A binder designed against a tyrosine recombinase

The surface covered here is mostly helical: a greasy strip of leucines, alanines and a few aromatic residues, bordered by acidic and basic side chains. It belongs to a tyrosine-type recombinase/integrase from Roseimicrobium sp. ORNL1, and the sequence shown may be one domain of it. Enzymes of this family cut and rejoin DNA. The structures and the outcomes below all come from computation; nothing was measured at the bench.

Target sequence: MVAYTRENTINRRCAASGDFVEFMGLSGLGNGEVAELKVRDVDLARGKIWVRRQKTDTGFHIPIFPRLRPLVERLVRAQRSDPNAKLVPISEAKHALDSACKALQFPHFTQRSLRRMFITDALEKGIDVKTIAEWQGHRDGGKLILETYSHVRRPHHDRMAELLA

Starting binder, a 77-residue minibinder: MSLRARFKRFMKGSPRFGEGSPEEDLAQAKKTKKILQKLEREAKKQGDKEDESYFAGPLSIIRLIKWHYEIEVRRSQ

In the starting model, helix 3 of the binder does most of the work. Its I61, I62 and I65 pack on the target's L104, joined there by F7 and M11 from helix 1 and F17 from a loop. Further along helix 3, W67 lies against the target's G25, L26, R67, M117 and F118 and hydrogen-bonds to D121, while the binder's R74 and R75 pair with acidic target residues. Nearer the start of the helix, S53 and A56 meet the target's N11 and A15, and S60 and R63 both reach E22.

The first variant is R63M, in helix 3. The interaction between the target and the R63M variant is predicted to suffer, so the starting design remains the running best. R63 forms a salt bridge with the target's E22, though the target's R74, of like charge, is also close. M63 hardly meets E22 at all. The lost charge pair may contribute, but the contacts don't show that it accounts for the whole setback.

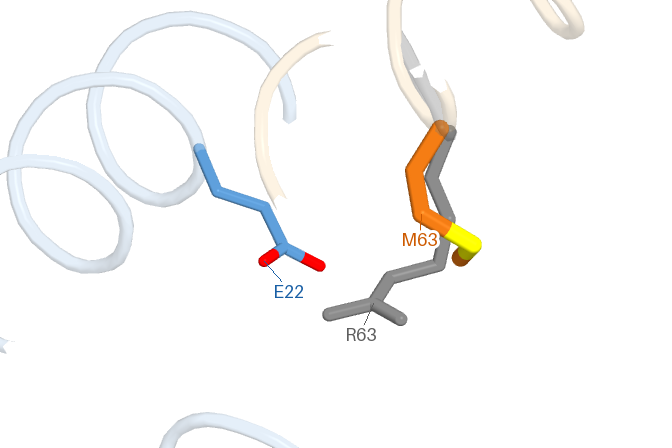
Close-up of R63M, with the old side chain in gray, the new one in orange and the target's E22 in blue. These views use one predicted model apiece and draw its polar contacts as dashes; the text counts only contacts that most of the models share.

A56M places a longer side chain early in helix 3. Note: A56M is expected to weaken the complex with the target, and it is not carried forward. Both A56 and M56 pack on the target's A15, but with methionine in place the neighboring S53 loses its side-chain hydrogen bond to the backbone of A15. The likely reason is size: methionine may crowd a spot that alanine fits.

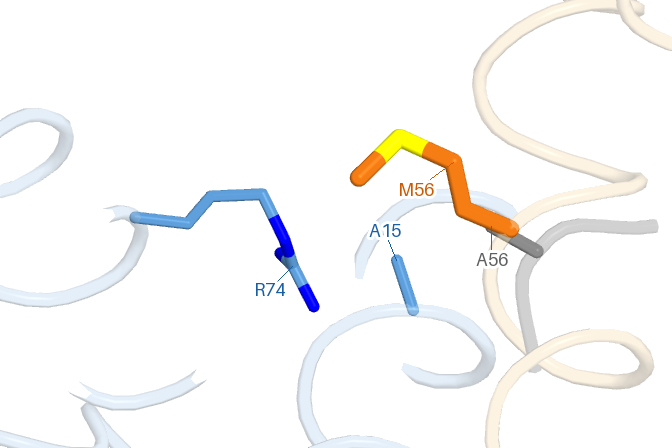
Close-up of A56M with the target's A15 and R74.

I61V+W67Y trims two helix 3 side chains at once. Under I61V+W67Y, the affinity of this binder is predicted to move upward, and the pair becomes the running best. V61 gives up the target's V21, keeps A100 and L104, and adds F109. Y67 gives up G25 and F118 but still packs on L26, R67 and M117 and keeps the hydrogen bond to D121. Elsewhere, S60 gains a hydrogen bond to the backbone of G18, while S53 loses its bonds to the backbones of N11 and A15. Perhaps the smaller side chains fit more easily, but this variant cannot say which edit matters.

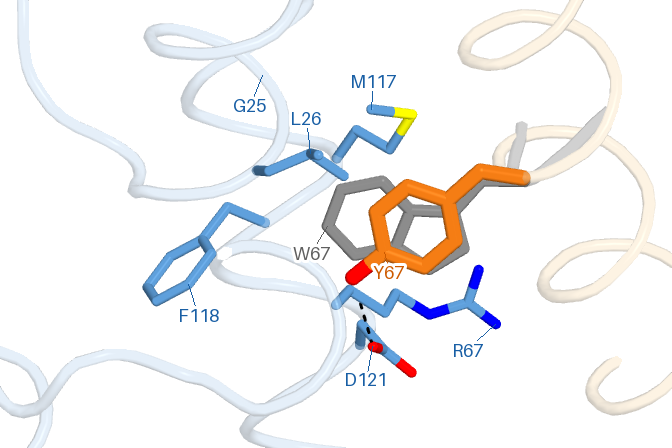
Close-up of W67Y with the target's G25, L26, R67, M117, F118 and D121.

S60M+R63S changes two helix 3 residues that face the target's E22. The interaction between the target and the S60M+R63S variant is predicted to suffer badly, and the running best stands. S60 had hydrogen-bonded to E22 and to the backbone of G18; M60 only packs on those two residues. R63 had a salt bridge to E22, and S63 has no lasting contact. F7 also loses L104. Removing both polar links to E22 together is a plausible cause, with the shares of the two edits unknown.

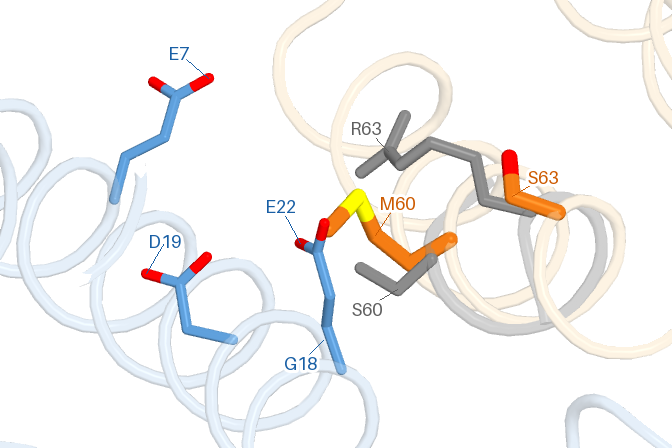
Close-up of S60M and R63S with the target's E7, G18, D19 and E22.

L36I+R74E joins a subtle change in helix 2 to a charge reversal near the end of helix 3. Note: L36I+R74E is expected to leave the complex with the target about unchanged, and it is set aside. Position 36 only grazes the target's L104 with either residue. The binder's R74 pairs with the target's D121 and sits near K125; E74 does the opposite, pairing with K125 and sitting near D121. One charge pair probably makes up for the other.

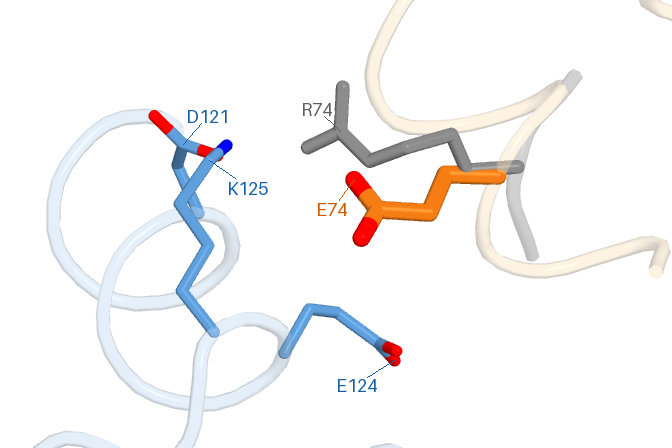
Close-up of R74E with the target's D121, E124 and K125.

Y67F+I71F puts two phenylalanines into the second half of helix 3. Under Y67F+I71F, the affinity of this binder is predicted to move sharply downward, and the running best is kept. Y67 had packed on L26, R67, M117 and D121 and hydrogen-bonded to D121; F67 holds no steady contact. I71 had packed on M117 and D121, and F71 shifts to E124. S60 also lets go of E22. Phenylalanine lacks the hydroxyl that served D121, which may be part of the cause, but the two edits cannot be separated.

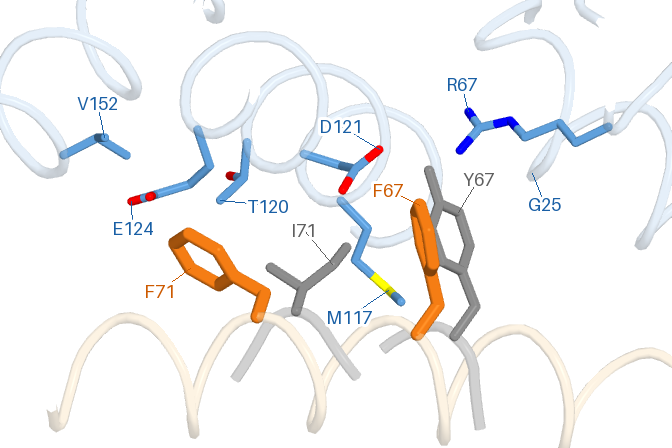
Close-up of Y67F and I71F with the target's G25, R67, M117, T120, D121, E124 and V152.

S76A lies close to the end of the binder. The interaction between the target and the S76A variant is predicted to be essentially unaffected, and the edit is not adopted. Neither S76 nor A76 has a steady target contact, which fits the result. The shifts elsewhere are small: the binder's R74 gains a salt bridge with E124, and S53 loses its packing on C14.

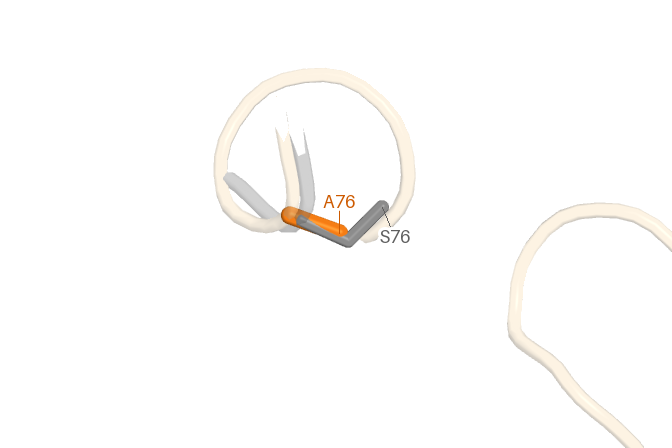
Close-up of S76A, where no target residue is near enough to be drawn.

L36F+K44H edits helix 2 twice. Note: L36F+K44H is expected to weaken the complex with the target, so the running best does not change. F36 now packs on the target's L104, which L36 had only brushed, while position 44 has no steady contact before or after. Meanwhile F7 loses L104 and S53 loses N11. The larger ring at 36 may be competing with F7 for the same leucine.

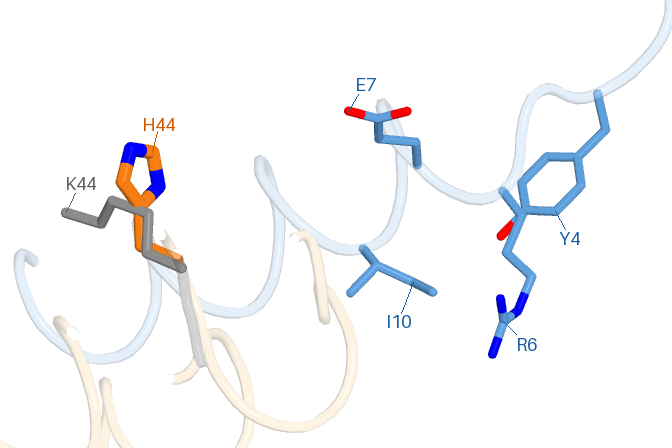
Close-up of K44H with the target's Y4, R6, E7 and I10.

Y67W restores the original tryptophan, this time with V61 in place. Under Y67W, the affinity of this binder is predicted to move downward, and Y67 stays. W67 keeps L26, R67, M117 and D121 in reach and adds F118, but the hydrogen bond to D121 disappears. That lost bond is a likely reason. Being a single edit, this variant also isolates position 67: alongside V61, tyrosine is favored over tryptophan.

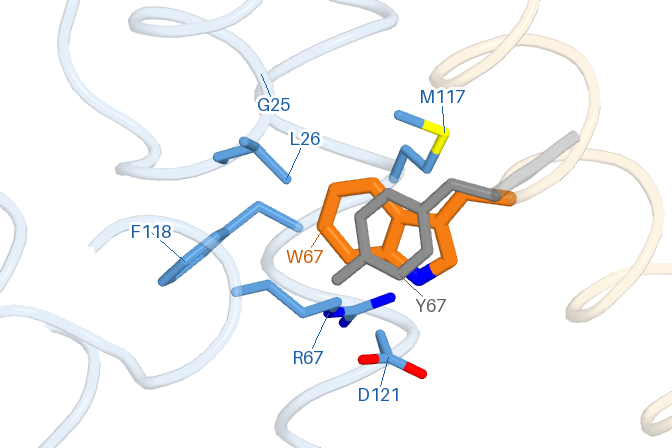
Close-up of Y67W with the target's G25, L26, R67, M117, F118 and D121.

P58H replaces a proline within helix 3. The interaction between the target and the P58H variant is predicted to benefit, and H58 enters the running best. The residue's own contacts don't explain this, since proline and histidine both pack on A100 and L104. The gains appear at F17, which now packs on L104 and Q105 and forms a backbone-to-backbone hydrogen bond with Q105. S60 loses its bond to the G18 backbone. Proline generally suits the inside of a helix poorly, so relief there is a reasonable guess.

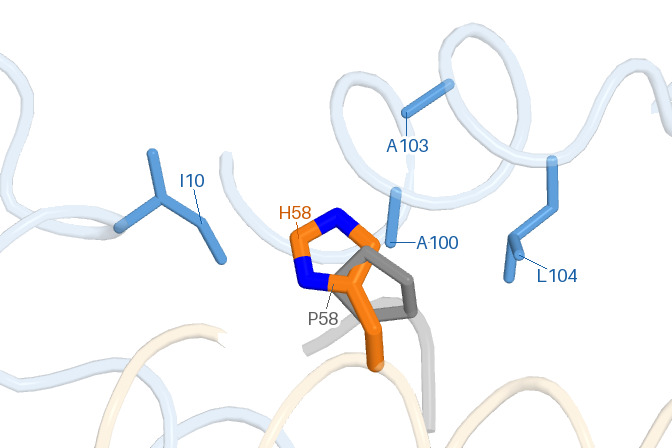
Close-up of P58H with the target's I10, A100, A103 and L104.

S53A+G57L makes the start of helix 3 more hydrophobic. Note: S53A+G57L is expected to leave the complex with the target about unchanged, and neither edit is kept. S53 had hydrogen-bonded to the backbones of C14 and A15; A53 instead packs on N11 and C14. G57 had only grazed the target, whereas L57 packs on C14, S17 and A96. The added packing may offset the lost hydrogen bonds.

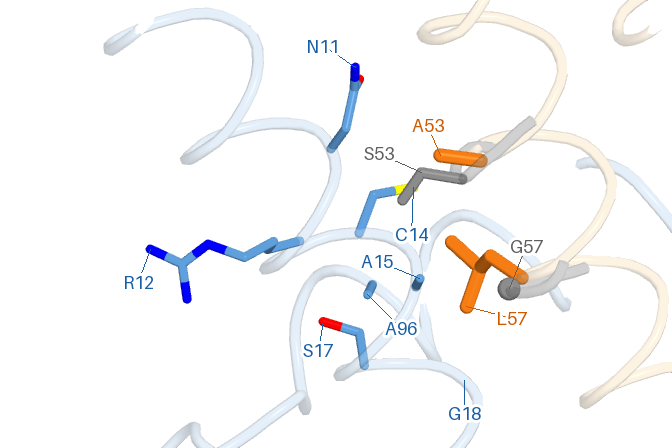
Close-up of S53A and G57L with the target's N11, R12, C14, A15, S17, G18 and A96.

R63A returns to the position facing E22. Under R63A, the affinity of this binder is predicted to stay about where it was, and R63 remains. The salt bridge with E22 is gone and A63 scarcely reaches that residue, but the arginine's closeness to the target's R74 is gone too. Those two charge effects may roughly cancel. The contacts don't explain why methionine fared worse here in the starting design.

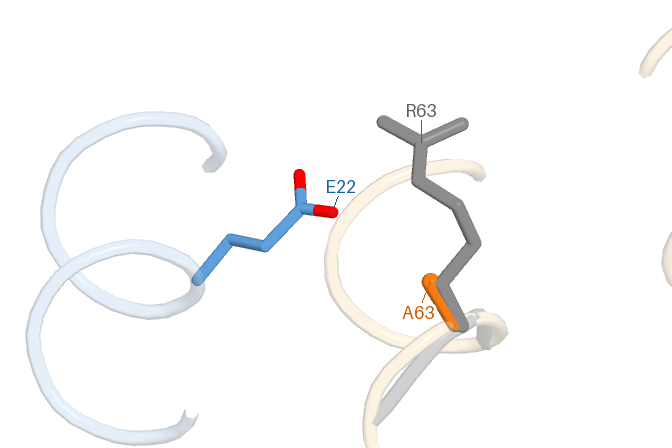
Close-up of R63A with the target's E22.

E50I swaps an acid for a greasy residue early in helix 3. The interaction between the target and the E50I variant is predicted to be about unaffected, and the running best continues. E50 just grazes N11; I50 packs on R12 instead. Both contacts are modest, which probably explains the small effect.

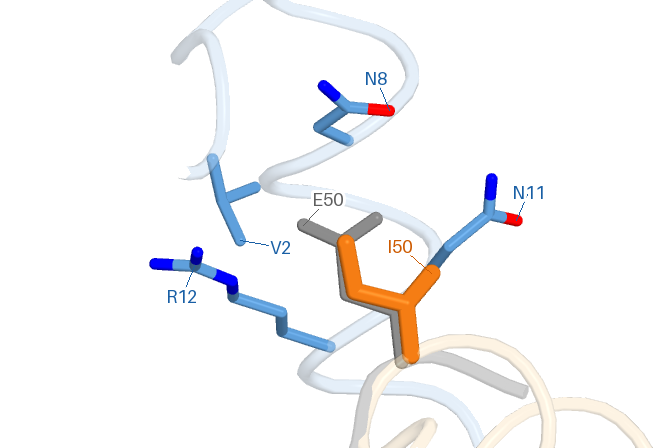
Close-up of E50I with the target's V2, N8, N11 and R12.

F7Y adds a hydroxyl to an aromatic ring in helix 1. Note: F7Y is expected to leave the complex with the target about unchanged, and F7 is retained. F7 packs on L104; Y7 does so as well and adds A103. In exchange, F17 loses its packing on Q105 and H58 loses L104. Keeping an aromatic ring against the leucine is probably what matters.

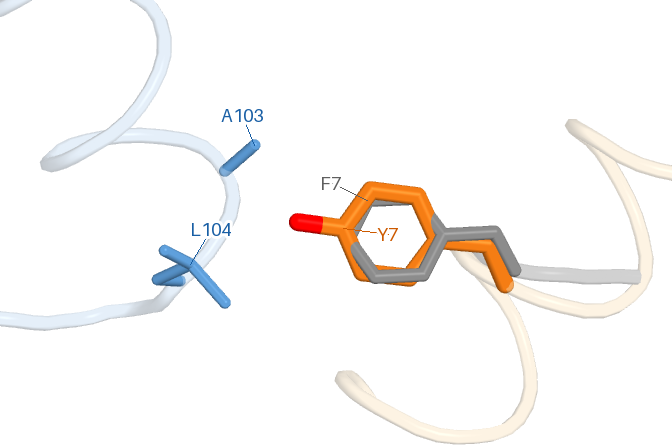
Close-up of F7Y with the target's A103 and L104.

H58M+Y69W changes two contact residues of helix 3. Under H58M+Y69W, the affinity of this binder is predicted to hold about level, and the running best is not replaced. M58 packs on A100 and L104 just as H58 does, and W69 packs on F106 just as Y69 does. With the contacts preserved, a near-neutral result makes sense.

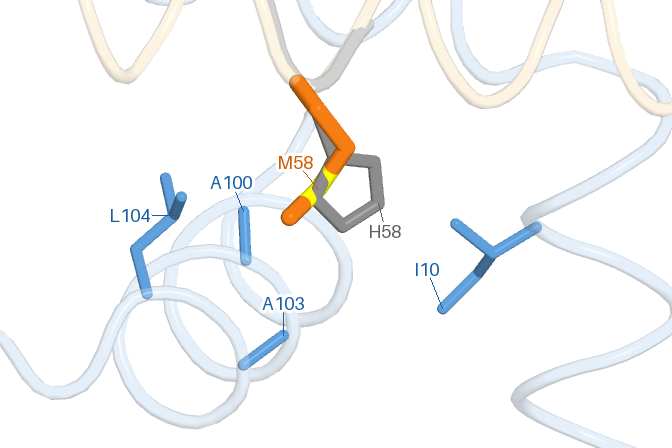
Close-up of H58M with the target's I10, A100, A103 and L104.

E50K+R63I reverses one charge and removes another. The interaction between the target and the E50K+R63I variant is predicted to be about unaffected, so neither edit is taken up. K50 packs on N11, which E50 merely grazed. I63 keeps its packing on E22 but not the salt bridge, and L64 gains L114. The small gains in packing may balance the lost charge pair.

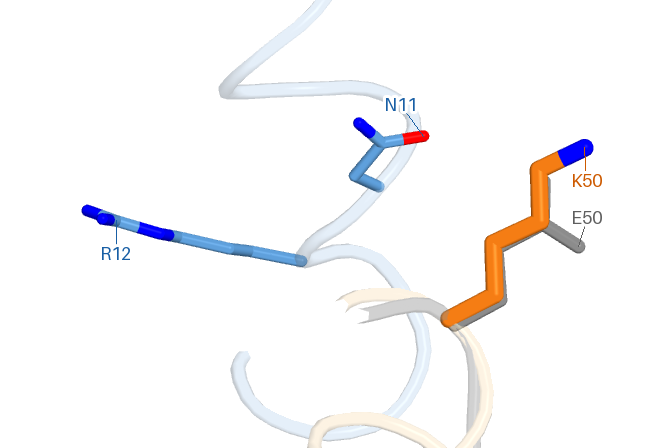
Close-up of E50K with the target's N11 and R12.

E50Q removes the charge at position 50 while keeping the side chain's size. Note: E50Q is expected to leave the complex with the target about unchanged, and E50 stays. Q50 packs on N11 a little more firmly than E50 does, an improvement probably too small to count.

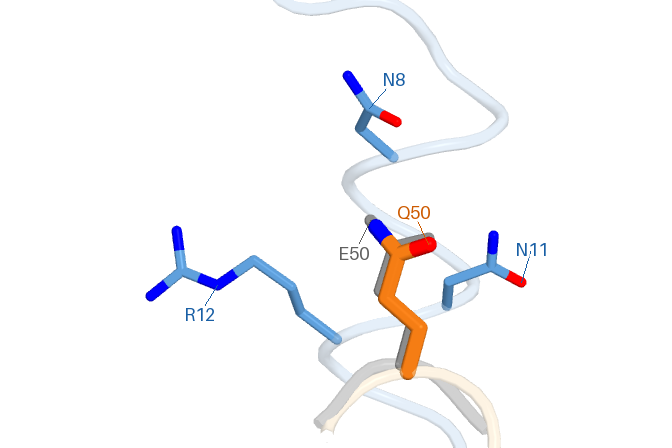
Close-up of E50Q with the target's N8, N11 and R12.

The overall best is therefore the start plus I61V, W67Y and P58H, and it is predicted to be far better than the starting design.

Final binder: MSLRARFKRFMKGSPRFGEGSPEEDLAQAKKTKKILQKLEREAKKQGDKEDESYFAGHLSVIRLIKYHYEIEVRRSQ

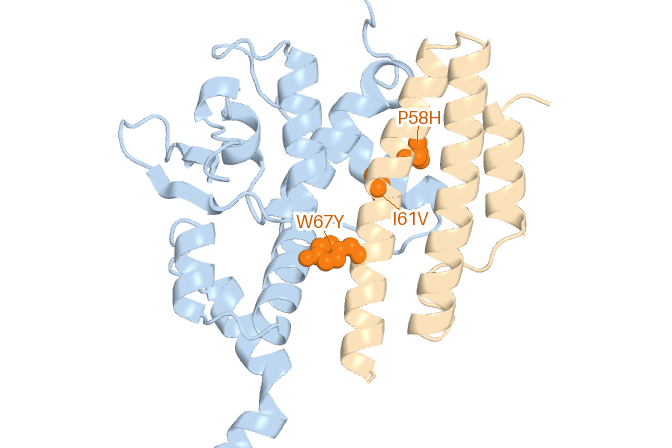
The whole final complex, with the target in pale blue, the binder in pale orange and the side chains that differ from the start as orange spheres.

The predictions favor a binder that lays one helix along this surface and fills the greasy strip around the target's L104. V61, I62 and I65 do that from helix 3, with F7, M11 and F17 in support. An aromatic residue suits position 7, with or without a hydroxyl. Position 67 wants tyrosine, which packs on L26, R67 and M117 while hydrogen-bonding to D121; tryptophan is predicted to be worse, and phenylalanine did very badly, though only together with I71F. Position 58 is better as histidine than proline, and methionine seems to serve equally well when paired with Y69W.

Position 56 should stay small, as alanine is. A small polar residue such as serine looks sensible at 60, facing E22, although S60M was tried only with R63S. The salt bridge from R63 to E22 is less essential than it appears: alanine is predicted to cost nothing, yet methionine did cost something in the starting design. At 74 either charge may find a partner, a lesson tied to L36I. Positions 50 and 76 tolerate change and offer little to gain. What to avoid is bulk at 56, probably also a large ring at 36, and the loss of the polar contacts to E22 and D121 without something to replace them.